Engineer: The target is the bacterial addiction module toxin RelE: MAFILILKPGAKKELDKLEYTDRIKAQIVLEIILEDPFSGKKLTGELPNQYSMRTWPFRIVYEIRKQQLIILILRIRHRKDAYR

The starting binder is a nanobody, numbered sequentially along its chain: DVQLVESGGGLVQAGGSLRVSCAASGRTSRLKIMGWFRQAPGKEREFVAAINLRDGSTYYADSVKGRFTISRDSAKNTVYLQMNSLKPEDTAVYYCAAIPRGGPTIIQLPEFYGYWGQGTQVTVSS

A model of the two together, with the target as the first chain:
């Protein structure tokens, strides 16, 4: 069974704002998540099924909706987000 | 291998409705997702809507949700986009696009669509 990856509007906006080389890197991380969504760090103390994937320079927070086979990207944060 | 042909574009007044169609031919059994993008002059191609050909699930850009409906006639390998409550901001060339099975599926990103139609012009006048 294959997941479909969807970005929330905020995450899509963050992706679109990245410079070209960083945008390509972020898309590669999204593909990694799509291939193995449960390999991320499961977040505790929040809504169930939320995960974080940290691949420098990004931290991407996402939700797995297992029954619908959907990965919902909630946030895309660059390690240098203080420069936003 | 797969060809996509759009039809149904035209001129319509604001508040009106229009339906565009996309006929897929060739090796259409290889397709997983069919969808619509649009491009206004001087702007980047923008996601509008998509349908999962396996389970019928639909996805919409926030800007069109509640006004546009994507649907499929599986017997005809045809996808439709019903556009209601049209605004001048909806004016664009509308492109049909598809994602083949076996590849990554990131629905809002045009870079992940392998097949594209020629486009059909939709013009919404004030």
């Amino acid at each position: 069974m294959a997941f479909i990856l969807i970005l929330k509007p905020g995450a899509k906006k963050e992706l679109d704002k990245l410079e070209y080389t960083d945008r390509i890197k972020a898309q590669i991380v999204l593909e990694i998540i799509l291939e193995d969504p449960f390999s991320g760090k499961k977040l505790t103390g929040e809504l169930p099924n939320q995960y974080s994937m940290r691949t420098w320079p990004f931290r991407i927070v996402y939700e797995i909706r297992k029954q619908q086979l959907i990965i919902l990207i909630l946030r895309i944060r660059h390690r240098k987000d203080a420069y936003r | 291998d797969v060809q996509l042909v759009e039809s149904g574009g035209g001129l319509v007044q604001a508040g009106g409705s229009l339906r565009v169609s996309c006929a897929a031919s060739g090796r259409t059994s290889r397709l997983k997702i069919m969808g619509w993008f649009r491009q206004a002059p001087g702007k980047e191609r923008e996601f509008v809507a998509a349908i999962n050909l396996r389970d019928g699930s639909t996805y919409y850009a926030d800007s069109v949700k509640g006004r546009f409906t994507i649907s499929r006639d599986s017997a005809k390998n045809t996808v439709y986009l019903q556009m209601n409550s049209l605004k001048p901001e909806d004016t664009a060339v509308y492109y049909c696009a598809a994602i083949p099975r076996g590849g990554p599926t990131i629905i809002q990103l045009p870079e992940f669509y392998g097949y594209w139609g020629q486009g059909t012009q939709v013009t919404v006048s004030s």

Where does it sit?

Analyst: Along the target's I4–L7 strand and nearby helices. In the binder's CDR3, T105 and I107 form backbone hydrogen bonds with target L5, and Q108 bonds to the backbone of target L7. Nothing here has been made or tested; structures and binding effects are all predictions.

Engineer: What does P104V+Q108M+L109Y, in CDR3, do to binding?

Analyst: It greatly impairs predicted binding, leaving no reliable pose. Binder P104 only grazes target L34, but Q108 supplies that L7 bond and L109 rests against target K12, L15 and Q27. Methionine lacks glutamine's polar amide and tyrosine adds bulk; either could contribute.

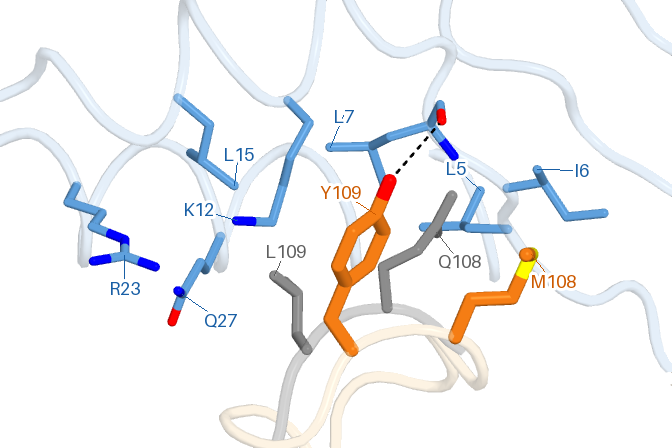
Q108M and L109Y near target L7, K12 and Q27, with old side chains gray, new ones orange and target residues blue. Dashes in these pictures mark polar contacts in a single prediction; the text follows the consensus of the predictions, so the two can differ.

Engineer: Does T105I+I107F gain or lose affinity against the reference, still our starting design?

Analyst: It loses heavily in the prediction, with no dependable placement. Both CDR3 positions lie against target I4 while pairing with L5. Larger side chains may obstruct that pairing.

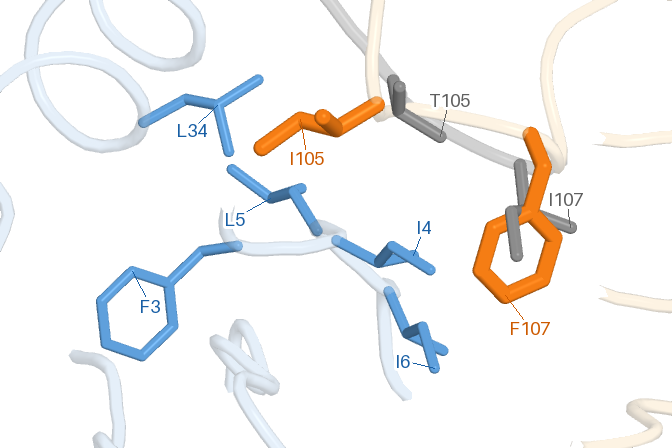
T105I and I107F, overlaid on the earlier pose, near target I4 and L5.

Engineer: Rate R54F in CDR2: helps, hurts or neutral?

Analyst: Neutral, as modelled. Neither arginine nor phenylalanine keeps steady contact with the target, so the reference stands.

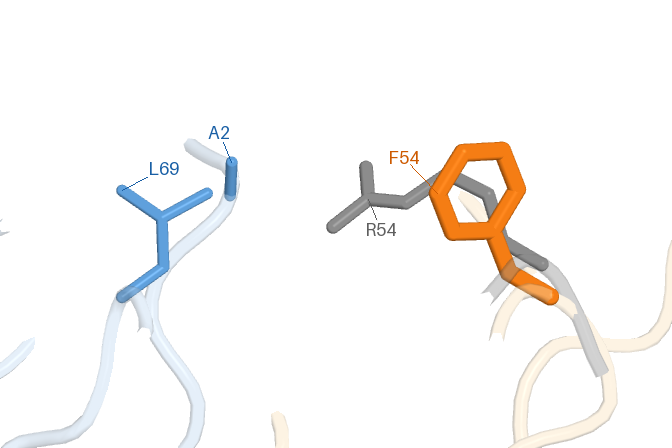
R54F near target A2 and L69.

Engineer: What does L109R alone do?

Analyst: It sharply impairs computed binding, and the pose becomes uncertain. Leucine lies against target K12, L15 and Q27; a long, positive side chain plausibly fits poorly so near the positive K12.

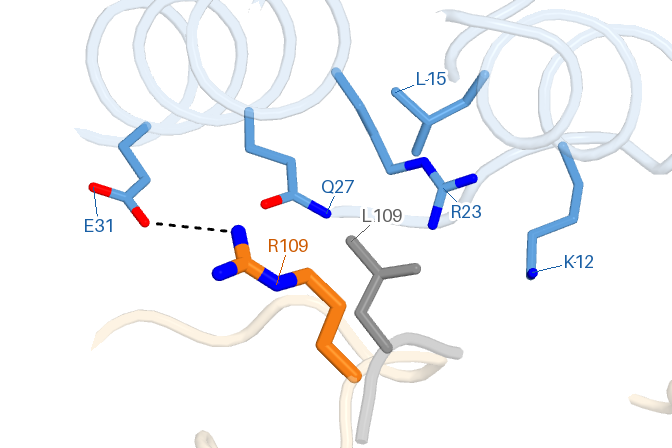
L109R near target K12, L15 and Q27.

Engineer: Does T105Y+Q108I gain or lose?

Analyst: It loses much predicted affinity and has no convincing pose. Tyrosine may crowd target I4, where threonine sits, while isoleucine removes the amide beside target L7. Their effects can't be separated.

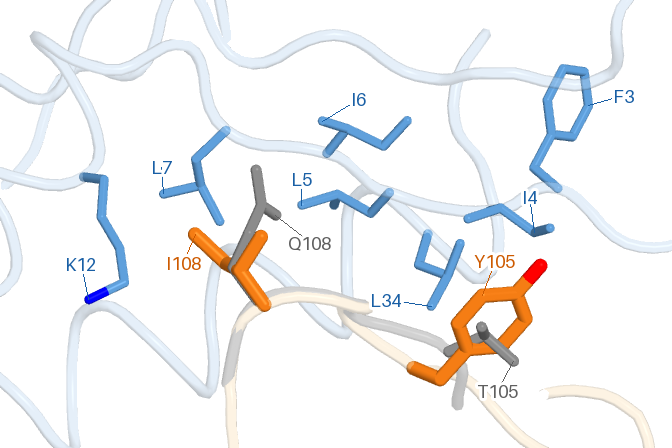
T105Y and Q108I, overlaid on the earlier pose, near target I4 and L7.

Engineer: How do you rate L31I in CDR1?

Analyst: Predicted neutral. Neither isomer makes lasting contact with the target, and leucine stays.

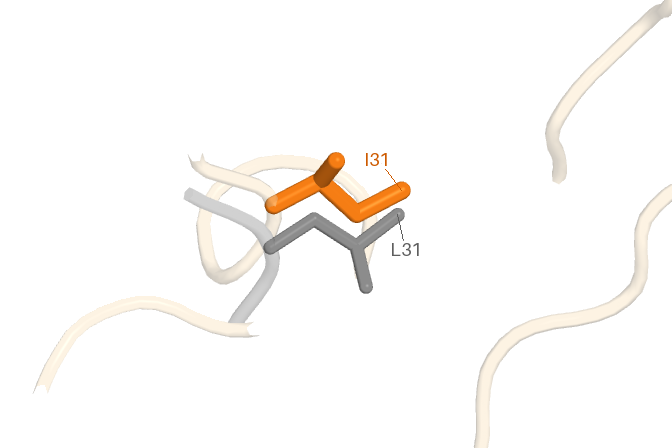
L31I, with no target residue close enough to show.

Engineer: Explain the effect of N52G+Y59T+E111D.

Analyst: Modelled binding is far worse, without a trustworthy pose. In CDR2, N52 brushes target I4 and Y59 covers target I6; in CDR3, E111 grazes target Q27. All three shrink, and losing the aromatic cover on I6 is one possible cause.

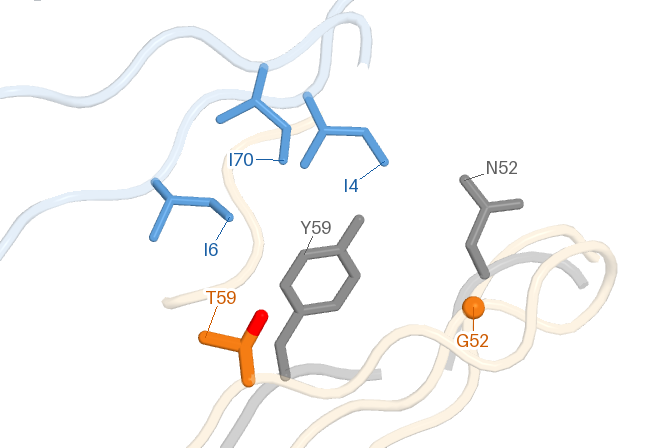
N52G and Y59T near target I4, I6 and I70.

Engineer: Is P104N a gain or a loss?

Analyst: A predicted gain, and it becomes the reference. Proline just grazes target L34, whereas asparagine settles against it and hydrogen-bonds to target E31. That polar group, or a freer backbone, may explain the benefit.

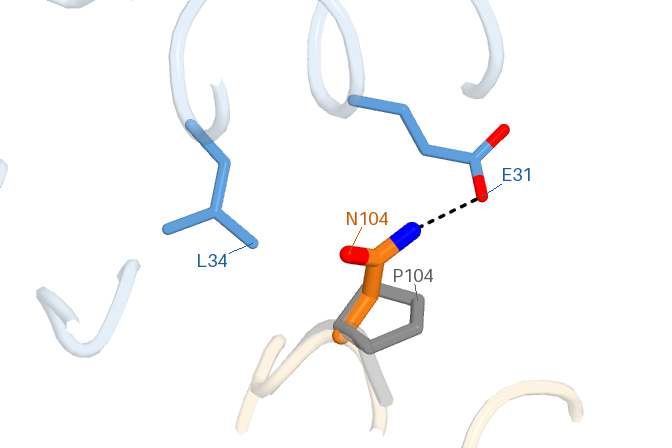
P104N near target E31 and L34.

Engineer: Does Y59R+I107V+L109K help or hurt?

Analyst: It hurts badly in the model, with no reliable placement. It removes the ring on target I6, shortens the side chain on target I4 and puts a positive charge near target K12. That last change echoes L109R but isn't isolated.

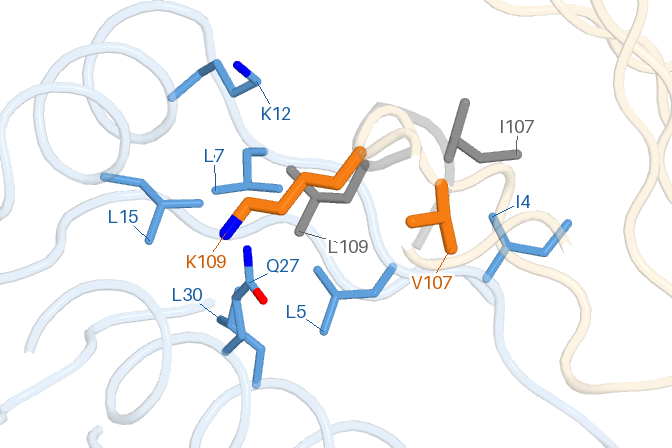
I107V and L109K, overlaid on the earlier pose, near target I4, L5 and K12.

Engineer: What does N104Y+I106E+I107T do?

Analyst: It severely impairs predicted binding, leaving the pose unresolved. The asparagine bonded to target E31 goes, and CDR3 isoleucines against target L5 and I4 become charged and polar, respectively. That probably suits the hydrophobic strand poorly.

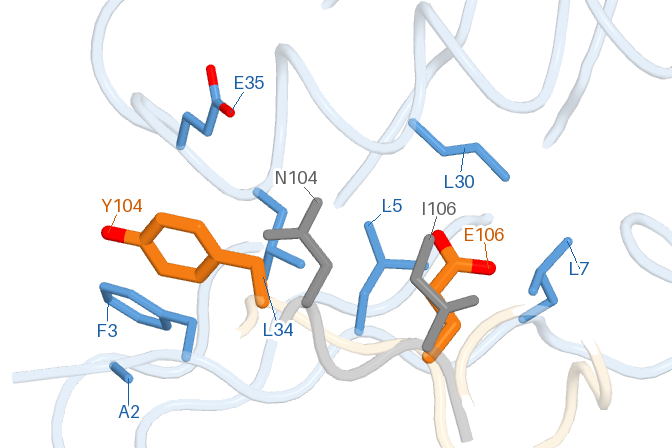
N104Y and I106E, overlaid on the earlier pose, near target L5, L30 and L34.

Engineer: Does Q108I+E111N+F112K gain or lose affinity?

Analyst: The computed loss is large, with no dependable pose. It drops the amide at target L7, a charge near target Q27 and the CDR3 ring against target E31. Lysine could in principle pair with E31, but no benefit shows in this combination.

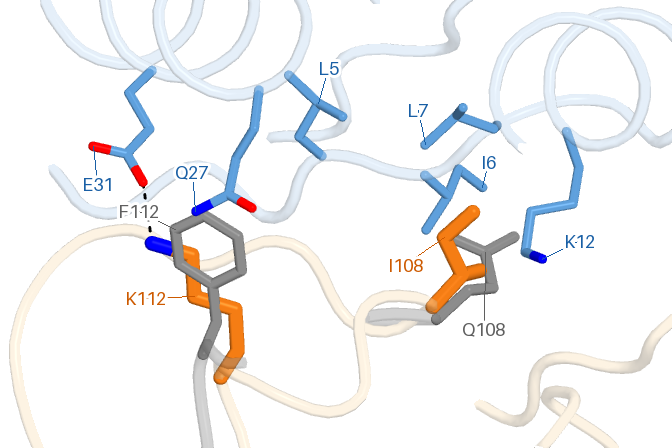
Q108I and F112K near target L7, K12 and E31.

Engineer: Rate N52I.

Analyst: It helps predicted binding and becomes the reference. Isoleucine presses against target I4, which asparagine only brushes, and binder I33 in CDR1 joins it. Binder I107 shifts from I4 to I6, and N104 loses its bond to target E31. Better hydrophobic cover seems to outweigh that loss.

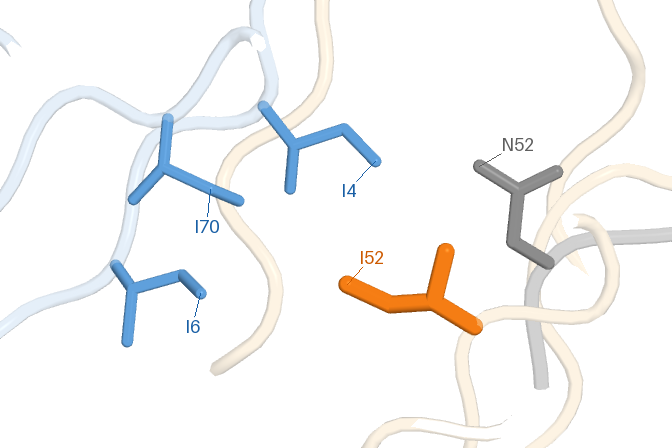
N52I near target I4, I6 and I70.

Engineer: What happens with Q108E+L109G+F112K?

Analyst: Predicted binding is greatly impaired, and no pose is convincing. Glutamate cannot donate a side-chain hydrogen bond to target L7 as glutamine can, glycine offers target Q27 no side chain, and the ring on target E31 goes. No single replacement can be blamed.

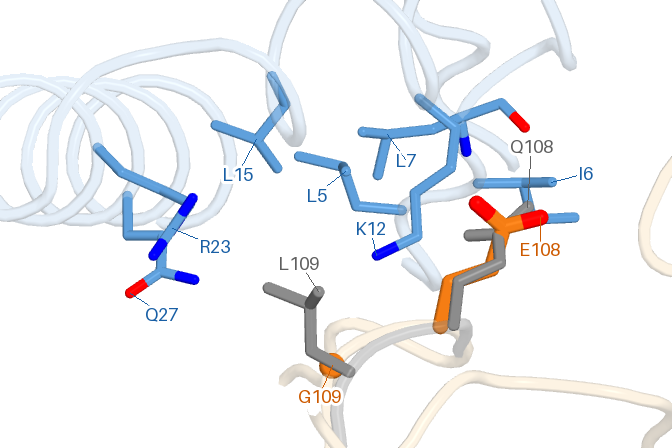
Q108E and L109G near target L7, K12 and Q27.

Engineer: Does G103R+I107L, in CDR3, gain or lose?

Analyst: It gains modelled affinity, and both replacements enter the reference. Position 103 has no steady contact before or after, and leucine keeps isoleucine's backbone bond to target L5 and contact with I6. The contacts don't explain the gain.

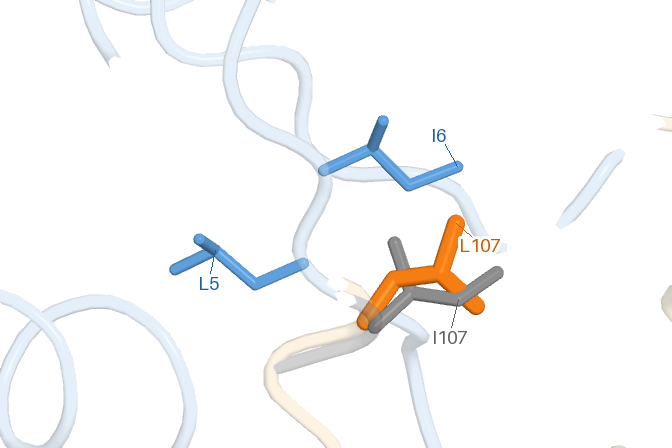
I107L near target L5 and I6.

Engineer: Your rating for I52D+T105V?

Analyst: Neutral in the prediction, so neither is kept. Aspartate largely withdraws from target I4, while valine preserves threonine's contacts. Binder N104 gains bonds to target E31 and E35, and binder L107 reaches I4. However, the binder loses I33's contact with I4, framework D62's with target P9, and R54's bond to the backbone of target Q68. These shifts may cancel.

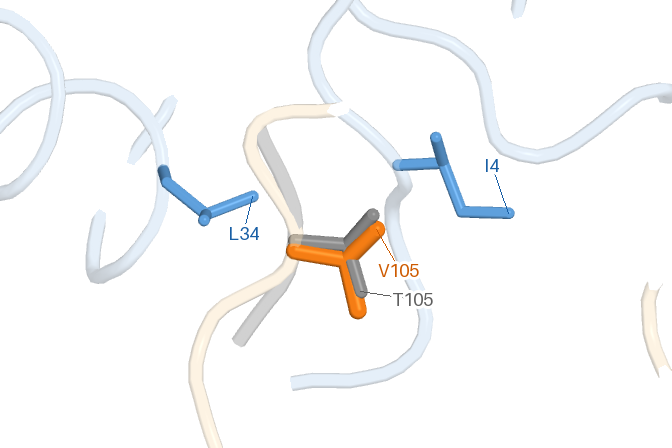
T105V near target I4 and L34.

Engineer: What does K32R+T105V+L109N do to binding?

Analyst: It enhances predicted binding and becomes the reference. In CDR1, lysine only grazes target A2; arginine bonds to its backbone and lies against I4. Binder V105 and N104 add bonds to the backbone of target F3, apparently extending the pairing. Binder L107 gains contact with target I4, and F112 with target L34.

Meanwhile, binder N109 gives up leucine's contacts with target L15 and Q27, and R54's bond to target Q68 goes. Leucine at 109 is thus dispensable in this setting, though no one replacement can take the credit.

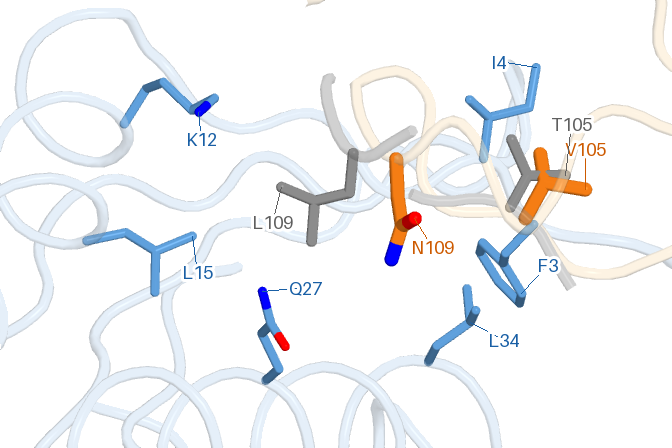
T105V and L109N near target F3, I4, L15 and Q27.

Engineer: Which candidate is best overall?

Analyst: That one, carrying K32R+N52I+G103R+P104N+T105V+I107L+L109N. It is predicted to bind far better than the start, with a confidently modelled interface: DVQLVESGGGLVQAGGSLRVSCAASGRTSRLRIMGWFRQAPGKEREFVAAIILRDGSTYYADSVKGRFTISRDSAKNTVYLQMNSLKPEDTAVYYCAAIPRGRNVILQNPEFYGYWGQGTQVTVSS

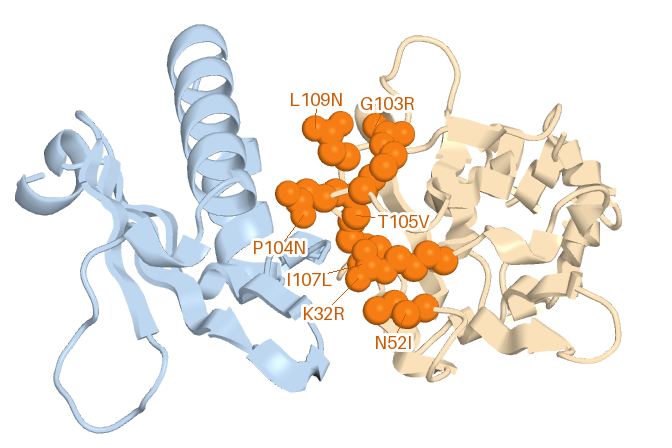
The final complex, with the target pale blue, the binder pale orange and side chains that differ from the start as orange spheres.

Engineer: What does this target want from a binder?

Analyst: The predictions favor CDR3 backbone pairing with target F3 and L5, surrounded by moderately sized hydrophobic side chains: binder V105, I106 and L107, joined by I33 and I52 over target I4. They favor asparagine at 104, glutamine at 108 and arginine at 32, all bonding to the target's backbone. The best design also keeps aromatic Y59 on target I6 and F112 against target E31 and L34.

They disfavor arginine at binder 109, where small, neutral asparagine is tolerated. Also be wary of aromatics at 105 or 107, charge at 106, and replacing Y59, Q108 or F112, though those warnings come only from combined replacements.